User: The target is a tail assembly chaperone from Actinomycetes.

Target sequence: MTDNVIPENAIDFDAILAKRQEEVGSRDRFPLVFAGQTWWVMDPTLADDTWTEELRDLGYEQDEDGNVIEDDEGNPIELDSVDTVALVEHYLGTKQWEKFREAGGQSSYVLQALKIHLERQSDKDADGRPTQRSRSSRAIRRRSKRR

Starting binder: VSEREIRFYARLMLALLRHFGDEDEETAERFARRFEESAKASDLDPAELRERYHDFLREFIRR

The predicted pose of the binder on its target:
């Protein structure tokens, strides 16, 4: 019967995530290769709401259970800066972060990978047509070909 | 969105920019402040704030 038919104009997020899993290997992370391993870094534009809320918590004092500490007026206590190590641990997740550090990984590697990832997204968004970037890509490929 | 949330994203932006571009701290601070002022001047919901934040990050990277 037609009860399972997806309406014609529906945005099928199950299909979108499945396609990304097949093409990239993760629905919400991008790969970083270091020490002969692949490390999966959260793409903040694809992260779920819980991850995003926990990211914001890094801007405030937290108790030992990870709860944001509030003053007597009910306001969270703002930190002067975001701790870079805590930030990178959030991007990798605790289990990957532990192994990444044991392998000699540095927080800066993850941040540079994030920069490169965002730069790649900007190239696609800015052009709207991958073929229209061929002129610059051809120039880059010609130089790479000589090597 | 509250001004507190905007300040958080401005601080987060500054932390990233210091690592992204090898720019001096003053340049990163000015860019993060520009983001903060832009967000304060707009009536953004949380999703729009995050979009504005990522747009600014990408603009910095492409400089």
């Amino acid at each position: 019967m037609t009860d399972n038919v997806i309406p014609e104009n529906a945005i099928d997020f199950d299909a979108i995530l499945a396609k990304r899993q097949e093409e990239v290997g993760s629905r919400d992370r991008f790969p970083l290769v270091f020490a002969g391993q692949t490390w999966w870094v959260m793409d903040p534009t694809l992260a779920d709401d819980t991850w995003t809320e926990e990211l914001r918590d890094l801007g405030y004092e937290q108790d030992e259970d990870g709860n944001v500490i509030e003053d007597d007026e009910g306001n969270p206590i703002e930190l002067d800066s975001v701790d870079t190590v805590a930030l990178v641990e959030h991007y990798l997740g605790t289990k990957q972060w532990e192994k990444f550090r044991e392998a000699g990984g540095q927080s800066s590697y993850v941040l540079q990978a994030l920069k490169i990832h965002l730069e790649r997204q900007s190239d696609k968004d800015a052009d709207g047509r991958p073929t229209q970037r061929s002129r610059s890509s051809r120039a880059i490929r010609r130089r790479s070909k000589r090597r | 969105v509250s001004e507190r949330e905007i300040r958080f994203y401005a601080r987060l932006m500054l932390a990233l920019l210091r690592h992204f571009g090898d720019e001096d701290e003053e340049t990163a601070e000015r860019f993060a402040r520009r983001f903060e002022e832009s967000a304060k001047a707009s009536d953004l919901d949380p999703a729009e704030l995050r979009e504005r934040y990522h747009d600014f990050l990408r603009e910095f990277i492409r400089r």

Advisor: All structures and outcomes here are predictions, with no measured affinity behind them.

User: What does the binder mutation H54R do?

Advisor: H54, in helix 3, rests against target P44 and T45. The design is far inferior by the score, and no reliable pose emerges. This loop may suit a compact ring better than a long, charged chain.

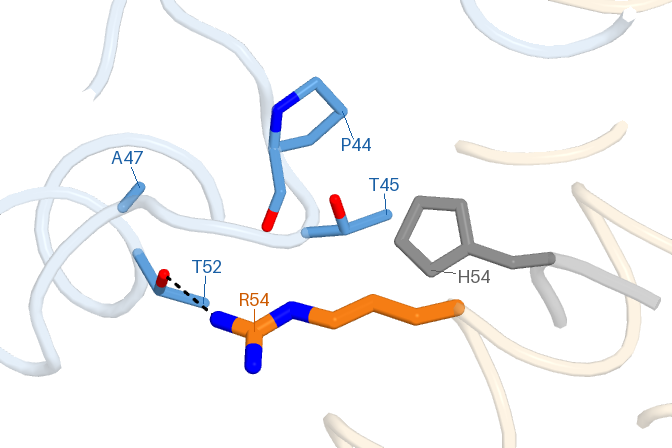
H54R near target P44 and T45, with the old side chain gray, the new one orange and target residues blue. These views use one predicted model apiece and draw its polar contacts as dashes; the discussion ignores those that don't recur across predictions.

User: How about F20W?

Advisor: F20, in helix 1, touches target L114, K115 and L118, and its backbone hydrogen-bonds to K115. The mutation is predicted to be advantageous, so this design becomes the template. W20 stays against target L114 and K115 and hydrogen-bonds to the backbone of L111. Its ring NH, which phenylalanine lacks, may explain the gain despite some lost contacts nearby.

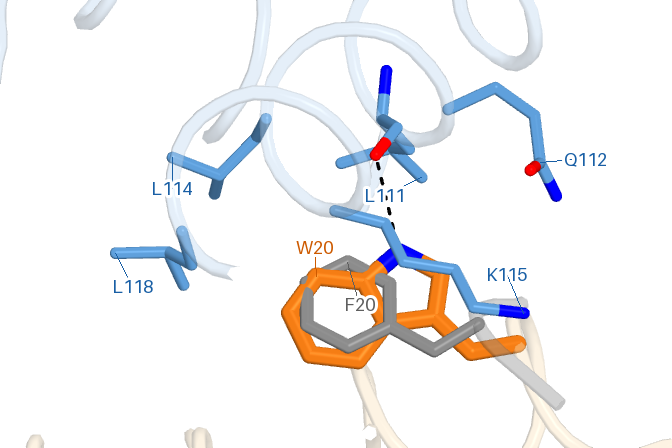
F20W beside target L111, L114 and K115.

User: And L12N with R58K?

Advisor: L12, in helix 1, meets target V82 and L87, while R58, in helix 3, touches target L118 and hydrogen-bonds to Q121. The pair scores far below the template. N12 retains only target V82, and K58 merely grazes the surface. Either weaker hydrophobic packing or the missing hydrogen bond could be responsible.

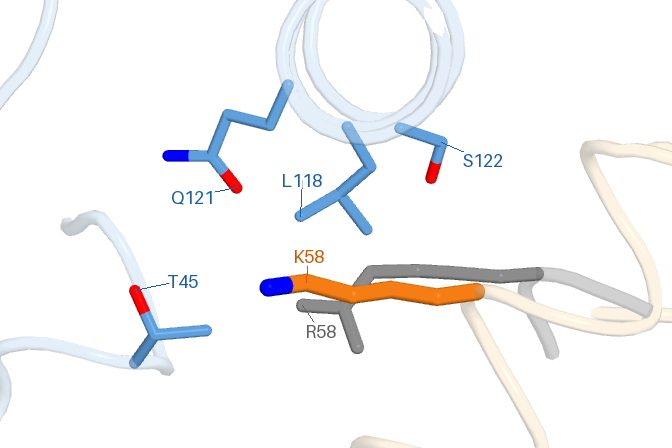
R58K near target L118, Q121 and S122.

User: What about L12Y plus W20F?

Advisor: L12 lies on target V82 and L87, and W20 bonds to the target's L111 backbone. The combination is predicted to be severely damaging, leaving no dependable pose. The starting binder docks with F20, so tyrosine's bulk is a suspect, though its effect isn't isolated.

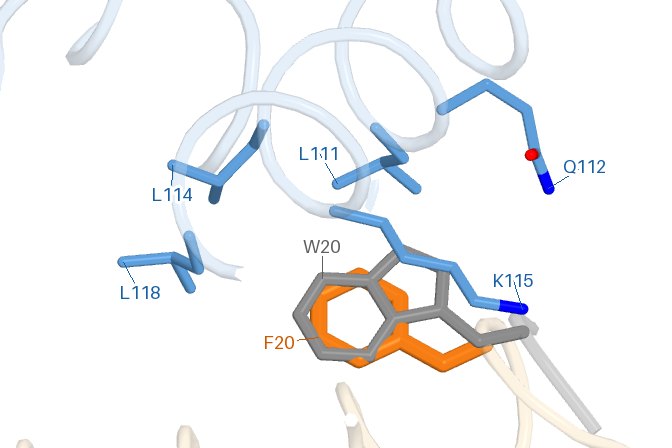
W20F near target L111, L114 and K115.

User: Suppose F8R and L12Q go in together.

Advisor: F8, in helix 1, covers target L55, R56 and G59, next to binder L12 on target V82 and L87. By the score, this design is greatly inferior. R8 forms a salt bridge with target D57 but sits near the like-charged R56, and Q12 hydrogen-bonds to the target's L55 backbone. These polar links probably can't replace the hydrophobic packing.

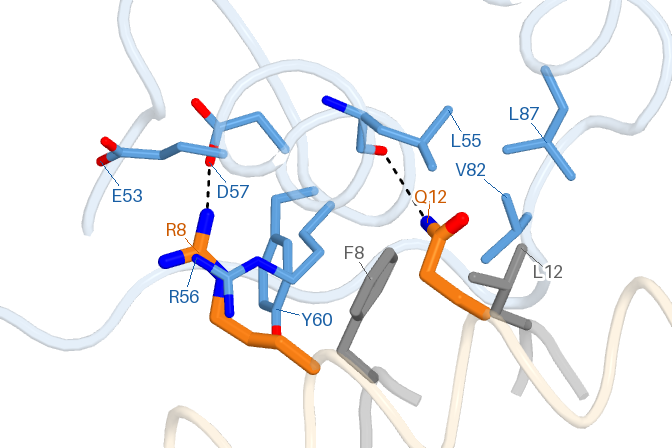
F8R and L12Q among target L55, R56, D57 and V82.

User: What happens with H19L?

Advisor: H19, in helix 1, contacts target S108 and L111. Heavy damage is predicted, and the binder has no convincing placement. Histidine's flat shape or polarity may matter, but the contacts don't say which.

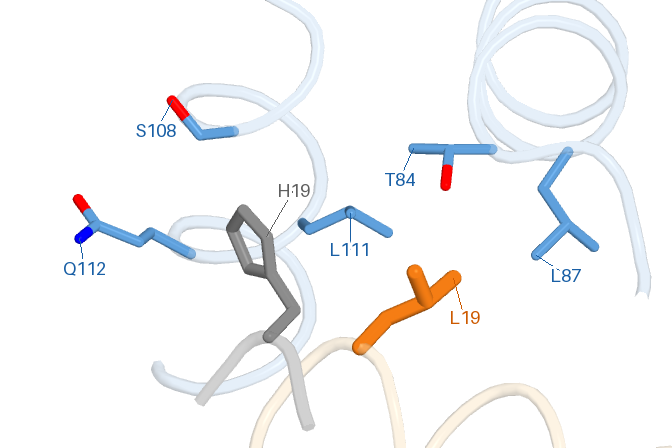
H19L near target S108 and L111.

User: And E5K?

Advisor: E5, in helix 1, leans on target R56 and forms a salt bridge with it. The design is markedly inferior by the score. K5 still touches that arginine, so attraction presumably turns into repulsion.

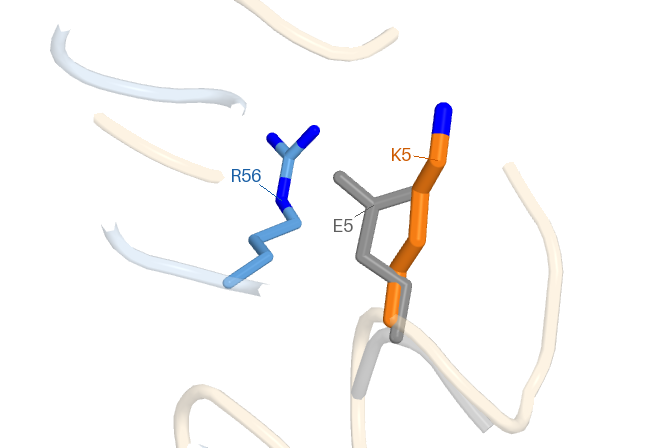
E5K beside target R56.

User: How does H54Y fare?

Advisor: H54 sits on target P44 and T45. This mutation is predicted to be tolerated, scoring about level with the template, which stays. Y54 keeps the same contacts. Given the arginine result, a flat ring seems to be what fits here.

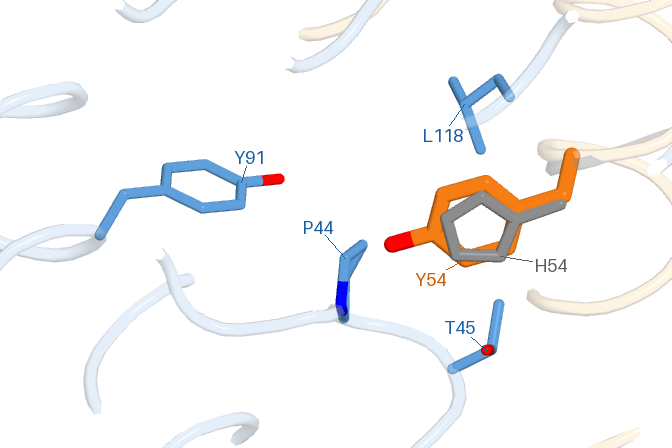
H54Y against target P44 and T45.

User: What of R4M with Y9D?

Advisor: In helix 1, R4 lies along target Y60, P76 and E78, while Y9 just brushes target T52 and R56. Together the mutations are predicted to be very damaging. D9 gains a salt bridge to target R56, but M4 holds only P76. Losing arginine's reach and charge may outweigh the new bridge, although neither mutation is tested alone.

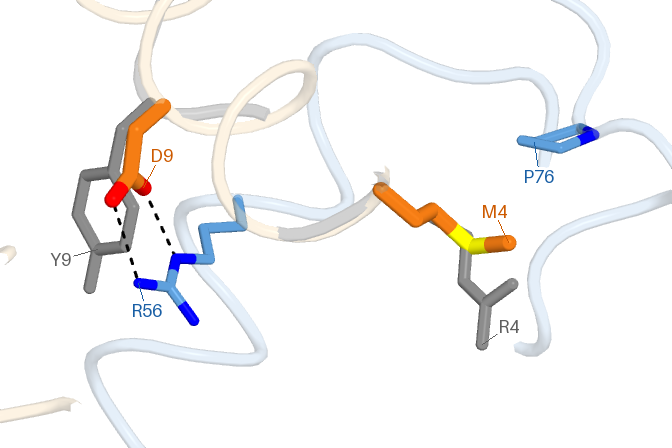
R4M and Y9D near target R56 and P76, with the old binder laid onto the new pose.

User: And R7N?

Advisor: R7, in helix 1, makes a salt bridge with target E78. The score puts this design far beneath the template. N7 has no lasting target contact, probably because it is too short and lacks the positive charge.

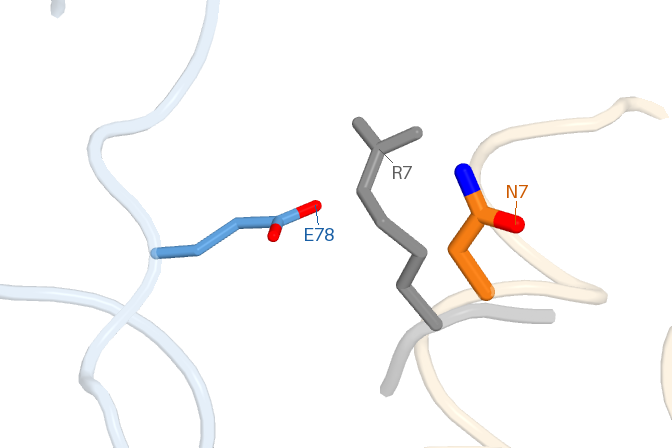
R7N near target E78.

User: What does F8M do?

Advisor: F8 presses against target L55, R56 and G59. The design is neither superior nor inferior by the score, and isn't adopted. M8 shifts to target G59, Y60 and E78, while binder L12 moves onto target L55 and R56. A flexible hydrophobic chain can apparently stand in for the ring.

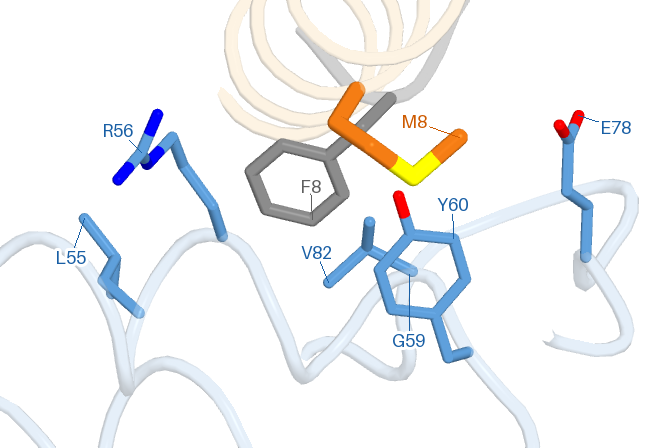
F8M near target G59, Y60 and E78.

User: How about E5Y?

Advisor: E5 pairs its charge with target R56. This mutation is predicted to be damaging, though less so than E5K. Y5 rests on the arginine without a salt bridge. That fits a preference for negative over neutral, and neutral over positive.

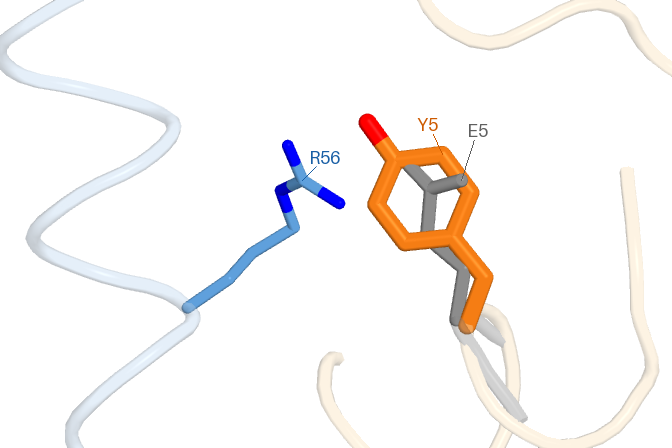
E5Y against target R56.

User: And L12V with R62Q?

Advisor: L12 touches target V82 and L87, and R62, in helix 3, meets target S122 and forms a salt bridge with D123. The result is much inferior by the score. V12 keeps only target L87, and Q62 skims target E119 and S122 with no bridge. Either shortened side chain could account for the drop.

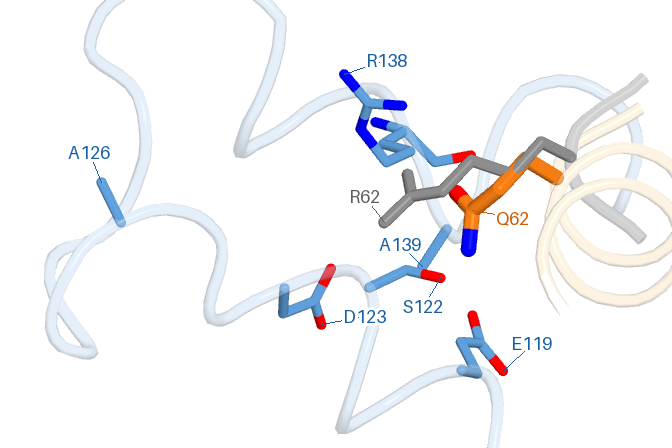
R62Q near target E119, S122 and D123.

User: What about E5D plus R11W?

Advisor: E5 bridges to target R56. R11, in helix 1, bridges to target E78, hydrogen-bonds to the L79 backbone and touches D80. Substantial damage is predicted. D5 preserves its salt bridge, whereas W11 trades the polar links for packing on target L58, G59 and V82. That makes R11W the likelier cause, without proving it.

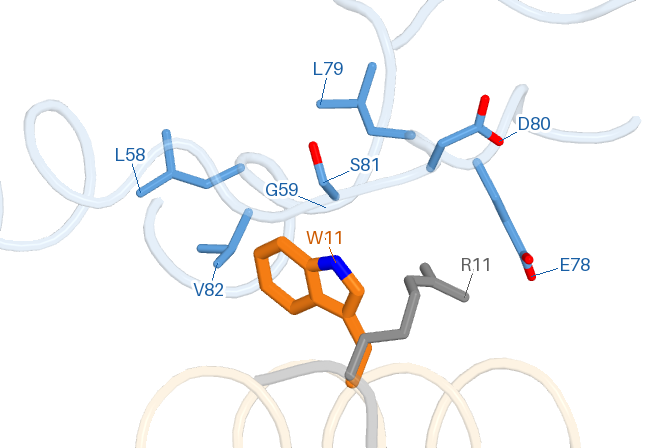
R11W among target L58, G59, E78 and V82.

User: How does F8L compare?

Advisor: F8 lies over target L55, R56 and G59. The mutation is predicted to be tolerated, with no real gain, so the template is unchanged. L8 contacts target R56, G59 and Y60, and binder L12 again takes over target L55. Hydrophobicity seems more important here than aromaticity.

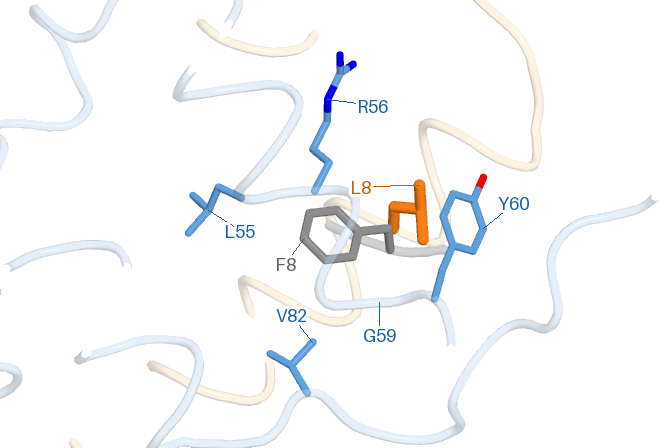
F8L near target R56, G59 and Y60.

User: And L12M?

Advisor: L12 nestles against target V82 and L87. By the score, the design is far inferior. M12 touches target L55 and L87 but leaves V82. Methionine is hydrophobic too, so leucine's particular shape may be important, though the contacts hardly explain so large a loss.

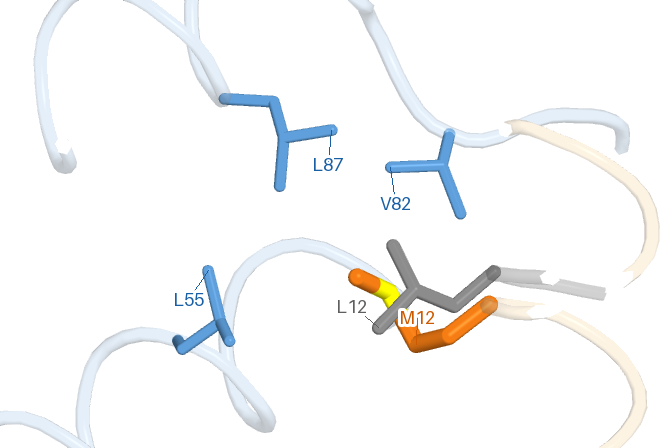
L12M among target L55, V82 and L87.

User: What do V1S and A15T do together?

Advisor: V1, at the binder's N-terminus, has no persistent target contact, and A15, in helix 1, only grazes target V82 and T84. This design is superior by the score and becomes the template. S1 remains free and T15 grazes the same residues, while binder R50 comes near the like-charged target R56. The contacts don't explain the gain, and neither mutation can be credited alone.

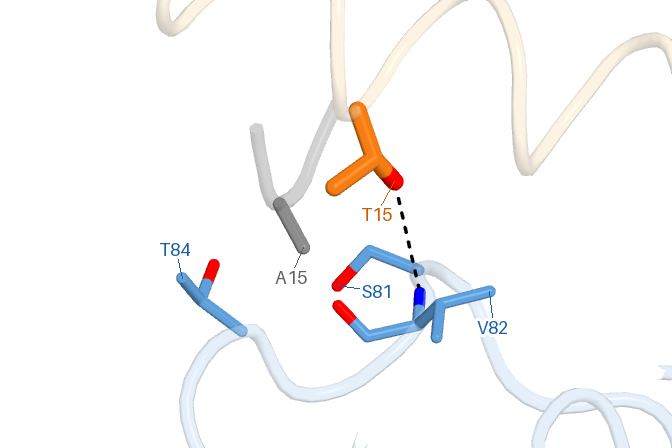
A15T near target V82 and T84.

User: Which design is best overall?

Advisor: The one carrying V1S, A15T and F20W, which is far superior to the start by the score and has a confidently predicted interface.

Final binder: SSEREIRFYARLMLTLLRHWGDEDEETAERFARRFEESAKASDLDPAELRERYHDFLREFIRR

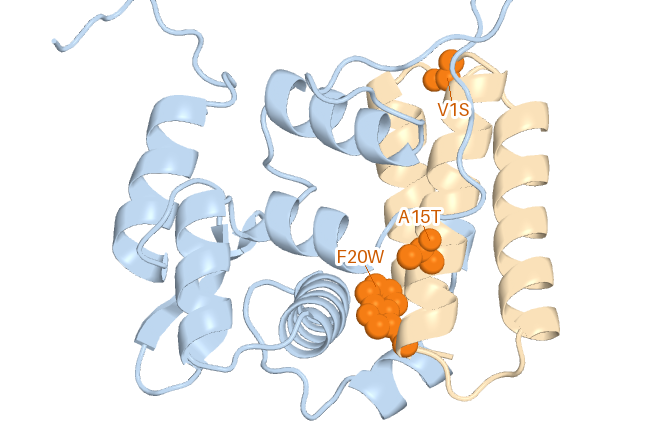
The whole final complex, with the target pale blue, the binder pale orange and the side chains that differ from the start as orange spheres.

User: So what does this target want from a binder?

Advisor: The predictions favor a hydrophobic center on helix 1 with matched charges beside it. Binder position 12 prefers leucine against target V82 and L87, while position 8 accepts phenylalanine, leucine or methionine near target G59. Tryptophan is favored at 20, where it can bond to the target's L111 backbone, and histidine over leucine at 19. Binder E5 supplies a negative charge for target R56, and R7 a positive one for target E78.

On helix 3, position 54 suits histidine or tyrosine against target P44 and T45. Binder L57 and I61 cover target L118 but are never varied. The arginines at binder positions 4, 11, 58 and 62 look worth keeping, though each is replaced only alongside another mutation.

The predictions argue against lysine or tyrosine at 5, asparagine at 7, arginine at 54, and trading hydrophobic packing for polar links. Even a mild swap at 12 is best avoided.